Student: The target is large ribosomal subunit protein uL22: MEALARAKNVKISSQKAKLVMDLIRGRNYGEAREILRYTNKRAAGLVFKVLESARANAEQLAEQDNVLVDVDELWVKECFADTGTTKHRRRVRPAPMGRAYRERRHYSHLTVVVSSEKPGNGAGKKESSTETEQ

The starting antibody Fv, numbered sequentially along each chain, is: VH: EVKLVESGGGLVQPGGSLKLSCAASGIEFDDYSMSWVRQTPEKRLEWVAYISSDGGYTYYPDTVKGRFTISRDNAKNSLYLQMSSLRSEDTAMYYCARGLSLTPYPRRTNVWGAGTTVTVSS VL: DIQMTQSPSSLSASLGGKVTITCKASQDIGNKLAWYQHKPGKGPRLLIQYAEDLAPDIPSRFTGSGSGRDYSFSISNLEPEDIAIYYCLQKGTPRTFGGGTQLEIK

Predicted starting complex, target first:
Amino acid sequence: MEALARAKNVKISSQKAKLVMDLIRGRNYGEAREILRYTNKRAAGLVFKVLESARANAEQLAEQDNVLVDVDELWVKECFADTGTTKHRRRVRPAPMGRAYRERRHYSHLTVVVSSEKPGNGAGKKESSTETEQ
Amino acid sequence: EVKLVESGGGLVQPGGSLKLSCAASGIEFDDYSMSWVRQTPEKRLEWVAYISSDGGYTYYPDTVKGRFTISRDNAKNSLYLQMSSLRSEDTAMYYCARGLSLTPYPRRTNVWGAGTTVTVSS
Amino acid sequence: DIQMTQSPSSLSASLGGKVTITCKASQDIGNKLAWYQHKPGKGPRLLIQYAEDLAPDIPSRFTGSGSGRDYSFSISNLEPEDIAIYYCLQKGTPRTFGGGTQLEIK
Repeated sequence: MEALARAKNVKISSQKAKLVMDLIRGRNYGEAREILRYTNKRAAGLVFKVLESARANAEQLAEQDNVLVDVDELWVKECFADTGTTKHRRRVRPAPMGRAYRERRHYSHLTVVVSSEKPGNGAGKKESSTETEQ
Repeated sequence: EVKLVESGGGLVQPGGSLKLSCAASGIEFDDYSMSWVRQTPEKRLEWVAYISSDGGYTYYPDTVKGRFTISRDNAKNSLYLQMSSLRSEDTAMYYCARGLSLTPYPRRTNVWGAGTTVTVSS
Repeated sequence: DIQMTQSPSSLSASLGGKVTITCKASQDIGNKLAWYQHKPGKGPRLLIQYAEDLAPDIPSRFTGSGSGRDYSFSISNLEPEDIAIYYCLQKGTPRTFGGGTQLEIK
């Protein structure tokens, strides 16, 4: 079985989110959860929420299908961050004496996919795009 | 260190009820799914209940469905098995377990308690 | 339910020898199979998962193999502490154990 979750327009740059997602891609759910729990970065908390939503969606699918899912047998099949709209144009407004403020705002769409299928020793084999997608 | 300690076993008459408890220490209990497994006098192992980490999802095999109820109190780091309509074939050593899971992650390794004995006889 | 037929039910072997235990599933289980060692007074101990992957801190003299419906578990260089009951476990719905194999050292 497979389940996913997305968080759209999250206030984080896709680059910062991607660094955290690289820590958990292909890992067991429990390991990924511990990595994110002890990673001292704001992006880790945001990715953690998406991971927990994906886990909950897997349980909901299992309940609908009346089958067992063991969340400790879930794997982070894929996770990625897509760049959202950049809202960096800060209009200089009149300020009381002194500073013009510049802000760059980065927004991302965060996606986590969990699967009950263990990534084979060929996670790279699946990514090598053989004739059959898996 | 991770420890699971079962309690509440004993002698009970057929048709009776019994509630088993499992106290967990040394782990973030709300991070883990849990199971109850029993070993019969014939040395057969039978899985009897599963509960998700937040308690929102449970699953039972047909042998105990409708008679056994697994529950947890994450604030107390405790797992429970409420057994009712007990039969002689429910006589076994009952183990609480984290990790009938297939996981390569060492800090989430399988942990079982030492068990508590339930005897169902007149 | 998936039935696991474990053979033999008991066996006896000499120190330093090798034994092999088999489990046959009633249907394909996709390598979702674990092997456990159980000694009296203790909880079962995971030895092998995913049919052939050693659990942490388990010596390489324990090996597993198989696929589909047919799985094997072997212990080489038998030691006295290997006296135990061994079980396979399939991780489907519901999870089911093999009947167990009592190992004796003569």

All structures and binding effects here are computed, not measured.

For the first round, estimate whether heavy tyrosine 57 to aspartate with heavy tyrosine 59 to phenylalanine improves, impairs, or maintains binding.

Tutor: It likely impairs predicted binding severely. In the starting design, these CDR-H2 rings cover neighbouring patches: heavy Tyr57 lies against target Ala62 and Glu63 and hydrogen-bonds to the backbone of Val67 and Val69, while heavy Tyr59 rests on target Val67 and Leu68. The variant has no reliable placement, and this pair alone cannot apportion blame.

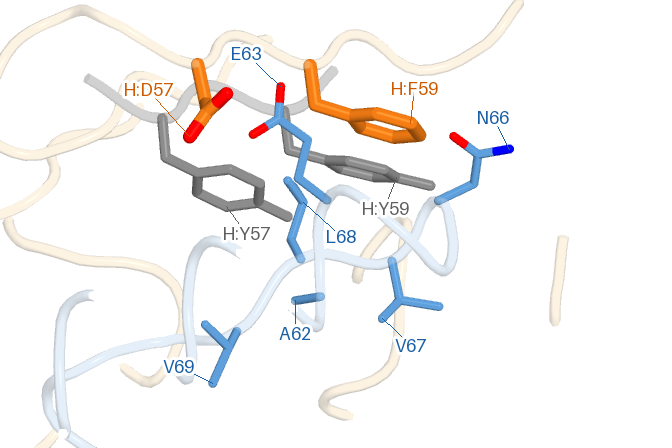
Heavy tyrosine 57 to aspartate and tyrosine 59 to phenylalanine near target Ala62, Glu63, Val67 and Leu68, with old side chains gray, new ones orange and the target blue. Each close-up shows one of several predicted models, with close polar atoms joined by dashes; the text follows the consensus of the predictions, so the two can differ.

Student: Does heavy leucine 100 to isoleucine leave binding intact?

Tutor: Yes, and it is predicted to improve it, so this becomes the parent for further mutations. In CDR-H3, heavy Leu100 only grazes target Asp70 and Glu73, and isoleucine makes no steady contact. The antibody shifts and heavy Ser101 stops packing against target Asp72, so the contacts don't explain the gain.

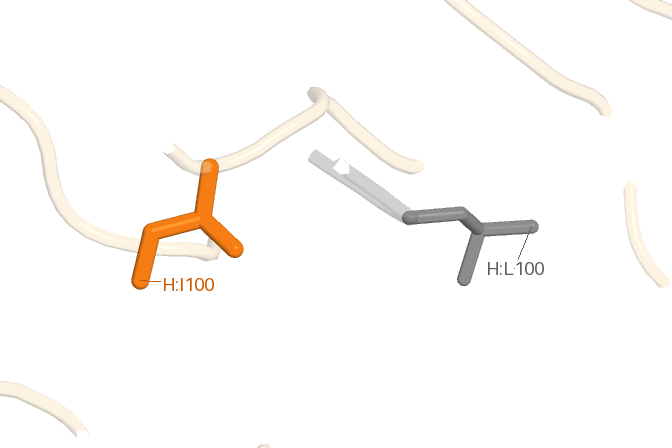
Heavy leucine 100 to isoleucine, with the old binder laid onto the new pose.

Student: Is the heavy tyrosine 50 to lysine variant a poorer binder than the parent?

Tutor: Yes, a far poorer one in the prediction, with no trustworthy pose. Heavy Tyr50, in CDR-H2, presses against target Leu68 and Asp70 and hydrogen-bonds to the Val71 backbone. Lysine's charge might seem suited to the aspartate, but a flexible chain probably cannot replace the ring and its hydroxyl.

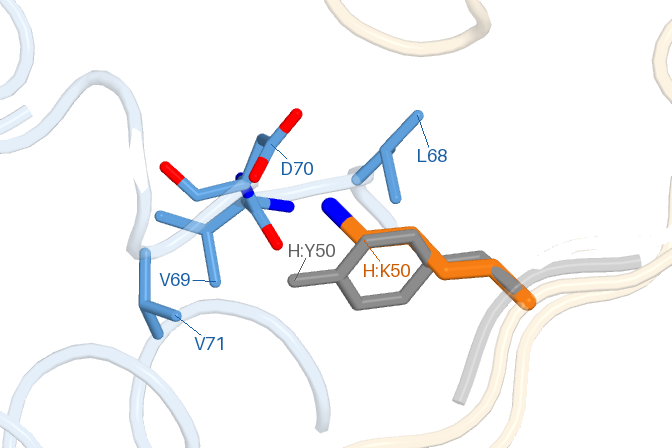
Heavy tyrosine 50 to lysine, laid onto the parent's pose, beside target Leu68, Asp70 and Val71.

Student: Estimate what heavy tyrosine 57 to methionine does to binding.

Tutor: It is expected to impair it. In this parent, heavy Tyr57 covers target Glu59, Ala62, Glu63 and Val69, bridging a helix and a loop. Methionine keeps only Glu59 and loses both backbone hydrogen bonds. The pose moves, also breaking the bonds from heavy Tyr50 to target Val71 and from heavy Lys65 to target Asn66.

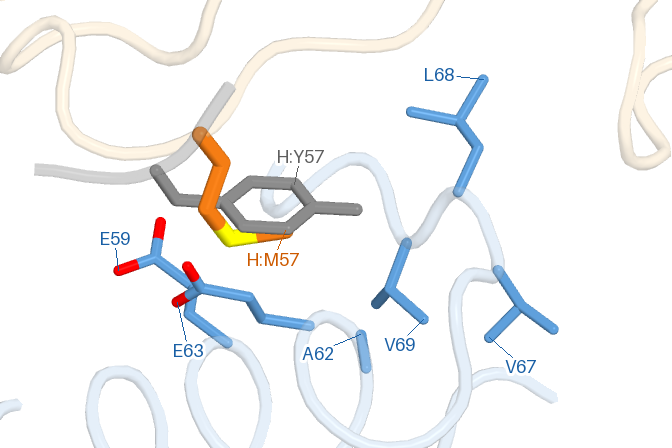
Heavy tyrosine 57 to methionine, with target Glu59, Ala62, Glu63 and Val69.

Student: Does heavy tyrosine 59 to phenylalanine, on its own, leave binding intact?

Tutor: Yes, predicted binding is essentially untouched, and the parent stays. Phenylalanine rests on target Val67 and Leu68 as tyrosine does, so the hydroxyl looks dispensable. That points to heavy Asp57 as the first round's problem, although the parent has since changed.

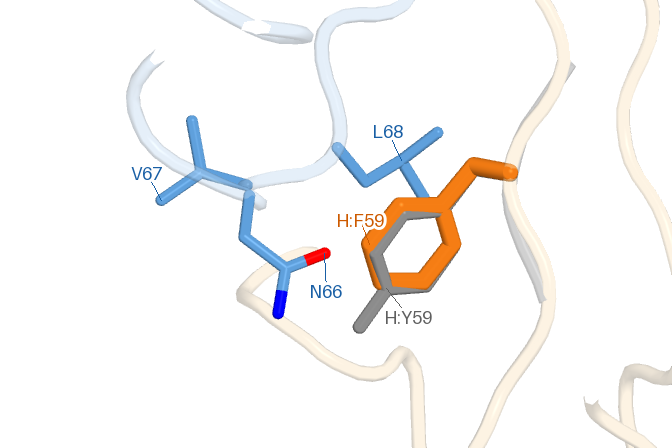
Heavy tyrosine 59 to phenylalanine, with target Asn66, Val67 and Leu68.

Student: Is the heavy tyrosine 59 to methionine variant a poorer binder?

Tutor: Yes, it is modelled as much poorer and cannot be placed with confidence. Methionine is hydrophobic, but target Val67 and Leu68 seem to need the broad face of a ring.

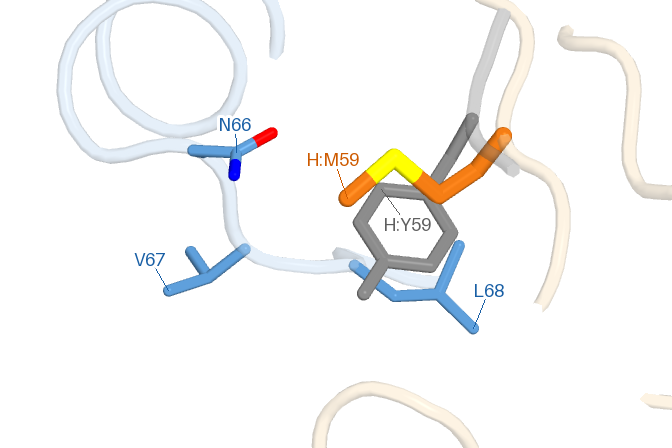
Heavy tyrosine 59 to methionine, beside target Val67 and Leu68.

Student: Would heavy tyrosine 57 to serine improve, impair, or maintain binding?

Tutor: It likely impairs it, by the prediction. Serine hydrogen-bonds to target Glu63 but gives up tyrosine's packing and backbone bonds. As with methionine here, the antibody moves and loses its bonds to target Val71 and Asn66. One polar contact apparently cannot repay that.

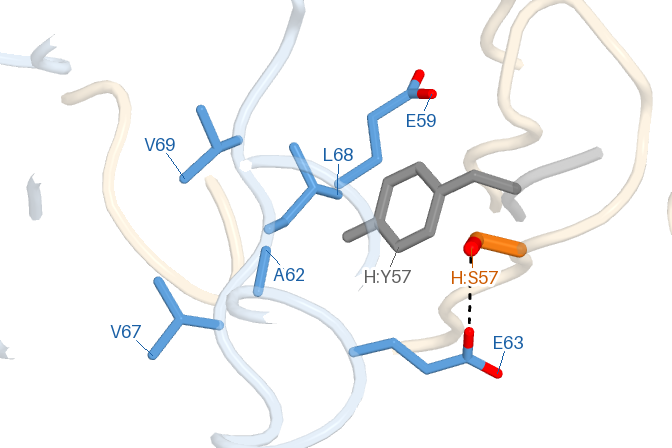
Heavy tyrosine 57 to serine, with target Glu59, Ala62, Glu63 and Val69.

Student: Does heavy tyrosine 59 to leucine leave binding intact?

Tutor: No, predicted binding falls sharply, and no dependable pose emerges. Of the replacements facing target Val67 and Leu68, both aliphatic ones fail while phenylalanine holds, suggesting that aromatic shape matters.

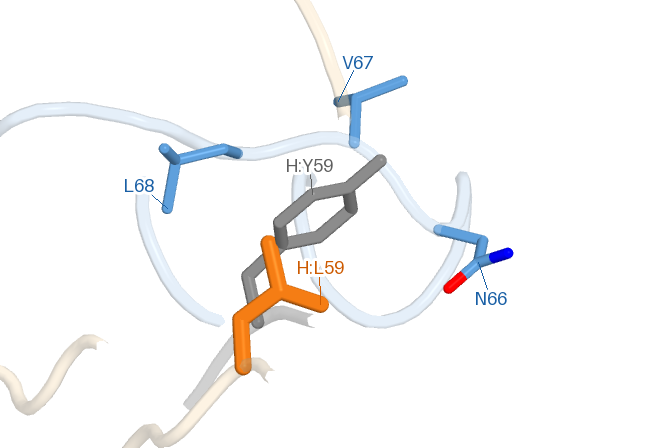
Heavy tyrosine 59 to leucine, near target Val67 and Leu68.

Student: Is the light aspartate 53 to glutamate variant a poorer binder?

Tutor: No, it is computed to be equivalent, and it isn't kept. Either acid at this CDR-L2 position pairs with target Lys118. As the pose shifts, light Lys32 gains a bond to the target's Ser116 backbone, while heavy Glu28 and Arg108 lose salt bridges to target Arg37 and Asp72, respectively.

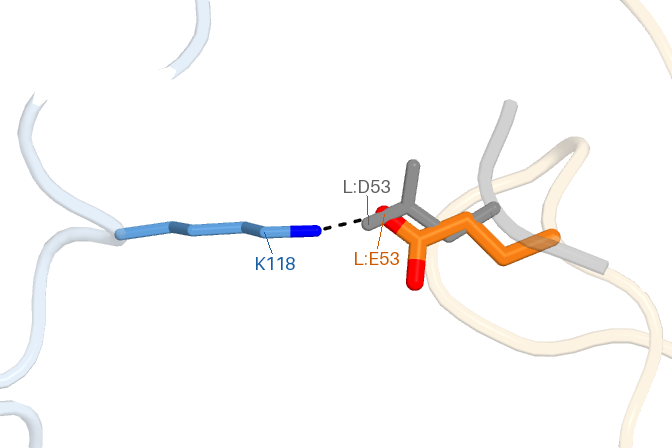
Light aspartate 53 to glutamate, with target Lys118.

Student: Estimate the effect of heavy serine 33 to threonine plus heavy tyrosine 50 to lysine.

Tutor: They are expected to impair binding greatly, leaving no credible pose. Heavy Ser33, in CDR-H1, only brushes target Asp70, Val71 and Asp72. The lysine fails alone too, so losing heavy Tyr50's contacts is the probable cause, and threonine doesn't rescue it.

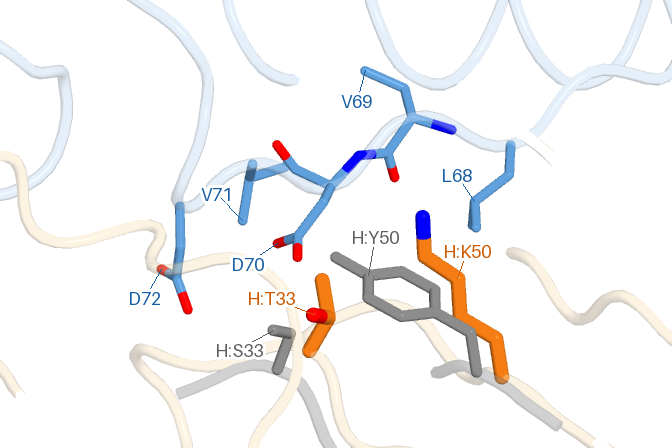
Heavy serine 33 to threonine and tyrosine 50 to lysine, laid onto the parent's pose, along target Leu68 to Asp72.

Student: Do heavy serine 101 to asparagine and heavy arginine 108 to histidine leave binding intact?

Tutor: Yes, modelled binding is about the same, and neither CDR-H3 mutation is carried forward. Heavy Asn101, like serine, hardly reaches the target. Heavy Arg108 lies against target Gly30 and pairs with Asp72, whereas histidine packs against and hydrogen-bonds to target Glu34, possibly an even trade.

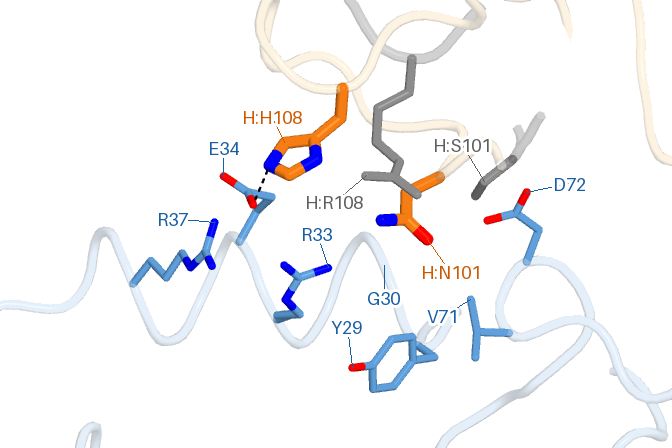
Heavy serine 101 to asparagine and arginine 108 to histidine, with target Gly30, Glu34 and Asp72.

Student: Is the light glycine 92 to valine variant a poorer binder?

Tutor: No, it is predicted to be equivalent, so the parent stands. This CDR-L3 glycine skims target Leu68, and valine finds no lasting partner. A shift lets the heavy Ile100 backbone bond to target Asp72, without evident benefit.

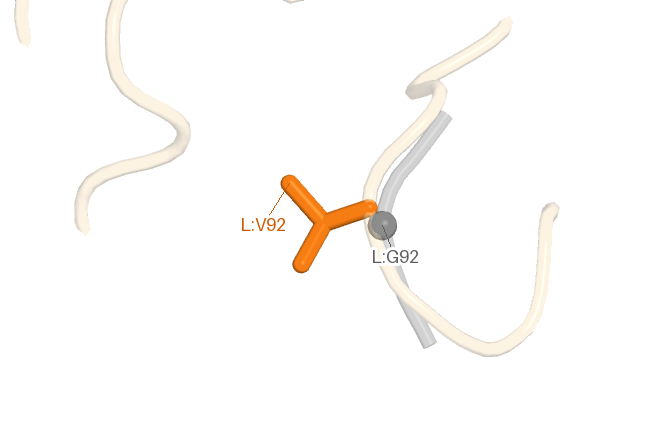
Light glycine 92 to valine, with no target residue close enough to draw.

Student: Estimate whether light glycine 92 to arginine improves, impairs, or maintains binding.

Tutor: It likely improves predicted binding, and this becomes the parent. The long, positive side chain forms a salt bridge with target Glu117, which neither glycine nor valine can do. That plausibly explains the gain, though the pose also moves. Heavy Ile100 engages target Asp72 and light Lys32 bonds to the target's Ser116 backbone, while heavy Asp54 and Arg108 lose their bridges to target Arg55 and Asp72.

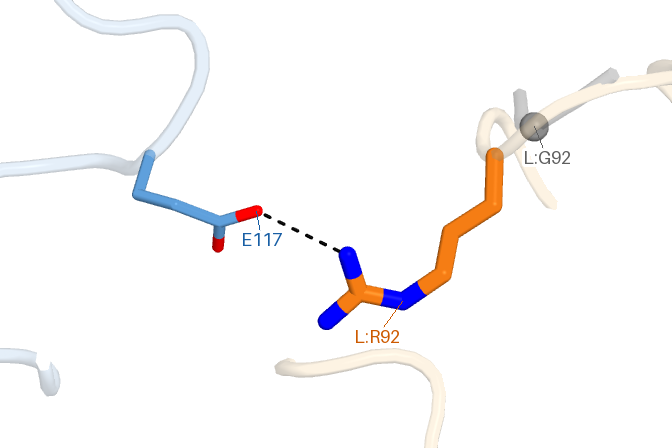
Light glycine 92 to arginine, with target Glu117.

Student: Do heavy serine 33 to threonine and heavy tyrosine 57 to phenylalanine leave binding intact?

Tutor: Yes, and they improve it in the prediction, so both join the parent. Heavy Thr33 hydrogen-bonds to target Asp72, which serine scarcely contacts. Heavy Phe57 gives up tyrosine's backbone bonds but retains its packing and adds target Leu68, suggesting that the ring matters more than the hydroxyl. Neither mutation appears alone, so the credit cannot be divided.

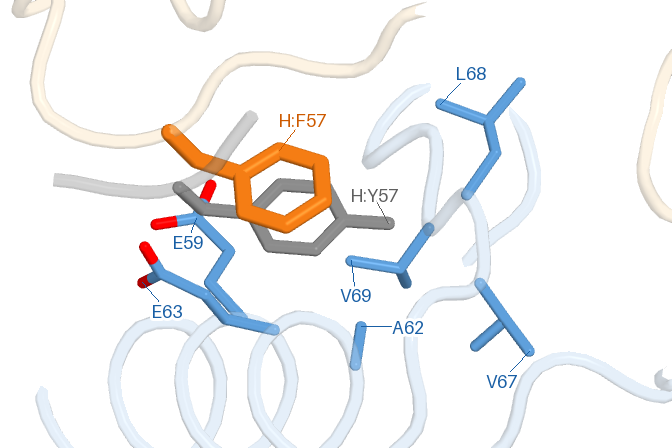
Heavy tyrosine 57 to phenylalanine, with target Glu59, Ala62, Glu63, Leu68 and Val69.

Student: Is the heavy aspartate 31 to isoleucine variant a poorer binder?

Tutor: Yes, it is predicted to be poorer. Heavy Asp31, in CDR-H1, forms salt bridges with target Arg33 and Arg37. Isoleucine leans on target Arg33 and Arg55 but offers no charge. Heavy Glu28 takes over the bridges in a shifted pose, but sits near the like-charged target Glu34. Heavy Thr33 also loses its bond to target Asp72, and heavy Tyr50 its hold on target Asp70.

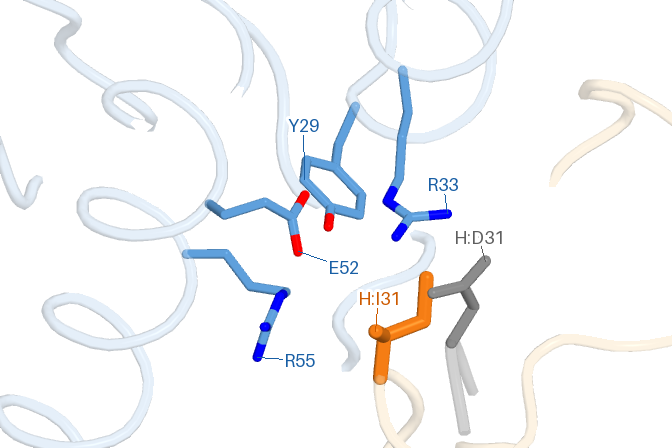
Heavy aspartate 31 to isoleucine, with the old binder laid onto the new pose, near target Arg33, Glu52 and Arg55.

Student: Estimate how heavy glycine 99 to alanine affects binding.

Tutor: It is expected to impair it badly. This CDR-H3 glycine just skirts target Asp72, while alanine presses against it. The antibody repositions, and although heavy Glu28 gains salt bridges, the same heavy Thr33 and Tyr50 contacts disappear. There may be no room for a methyl group, or the loop may need glycine's flexibility.

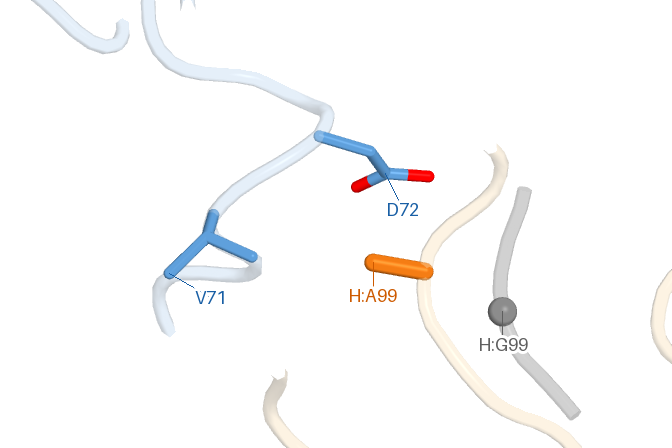
Heavy glycine 99 to alanine, with target Val71 and Asp72.

Student: Does light lysine 91 to threonine leave binding intact?

Tutor: No, computed binding is far worse. Light Lys91, in CDR-L3, packs against target Glu73 and forms a salt bridge with it; short, neutral threonine manages only a hydrogen bond. The pose shifts, costing the light chain its Tyr50 packing on target Trp75, its Asp53 bridge to target Lys118 and its Thr93 packing on target Val67.

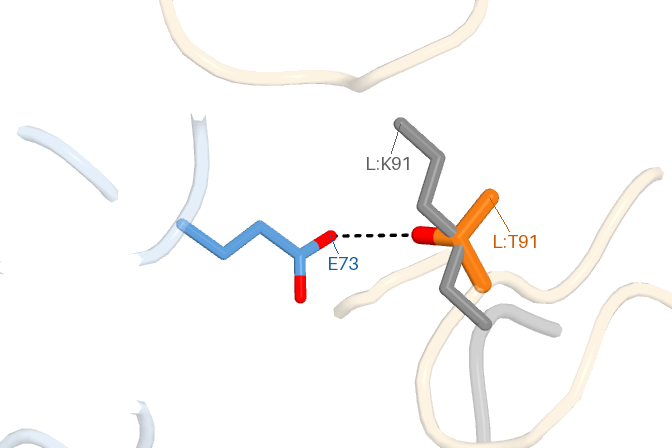
Light lysine 91 to threonine, with target Glu73.

Student: Which design comes out best?

Tutor: The one carrying heavy serine 33 to threonine, tyrosine 57 to phenylalanine and leucine 100 to isoleucine, plus light glycine 92 to arginine. It is predicted to bind far better than the start, with moderate confidence in its interface.

Its sequence is: VH: EVKLVESGGGLVQPGGSLKLSCAASGIEFDDYTMSWVRQTPEKRLEWVAYISSDGGFTYYPDTVKGRFTISRDNAKNSLYLQMSSLRSEDTAMYYCARGISLTPYPRRTNVWGAGTTVTVSS VL: DIQMTQSPSSLSASLGGKVTITCKASQDIGNKLAWYQHKPGKGPRLLIQYAEDLAPDIPSRFTGSGSGRDYSFSISNLEPEDIAIYYCLQKRTPRTFGGGTQLEIK

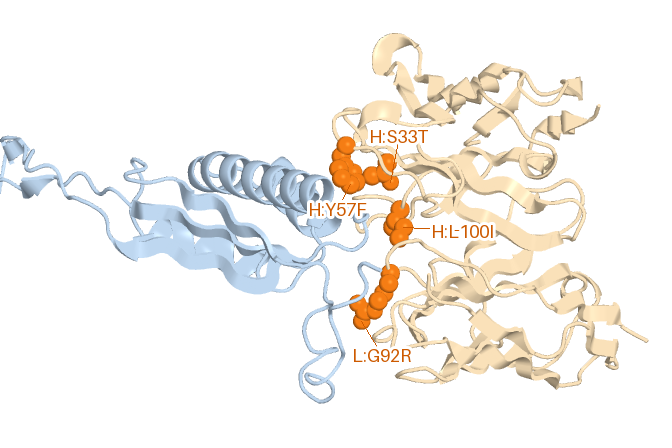
The whole final complex, with the target pale blue, the binder pale orange and side chains that differ from the start as orange spheres.

Student: What does this target want from a binder?

Tutor: The predictions favor aromatic rings along the target loop from Val67 to Val71: tyrosine at heavy 50, and phenylalanine or tyrosine at heavy 57 and 59. Around them they favor complementary charges: heavy Asp31 for target Arg33 and Arg37, light Lys91 for target Glu73, light Arg92 for target Glu117, and either acid at light 53 for target Lys118. Light Arg95 also pairs with target Asp70 and Glu73, though no mutation tests it. Near target Asp72, they prefer heavy Gly99, heavy Ile100 and, in combination with heavy Phe57, heavy Thr33. They disfavor replacing the rings with aliphatic, small or charged side chains, removing the charge at heavy 31 or light 91, and adding bulk at heavy 99.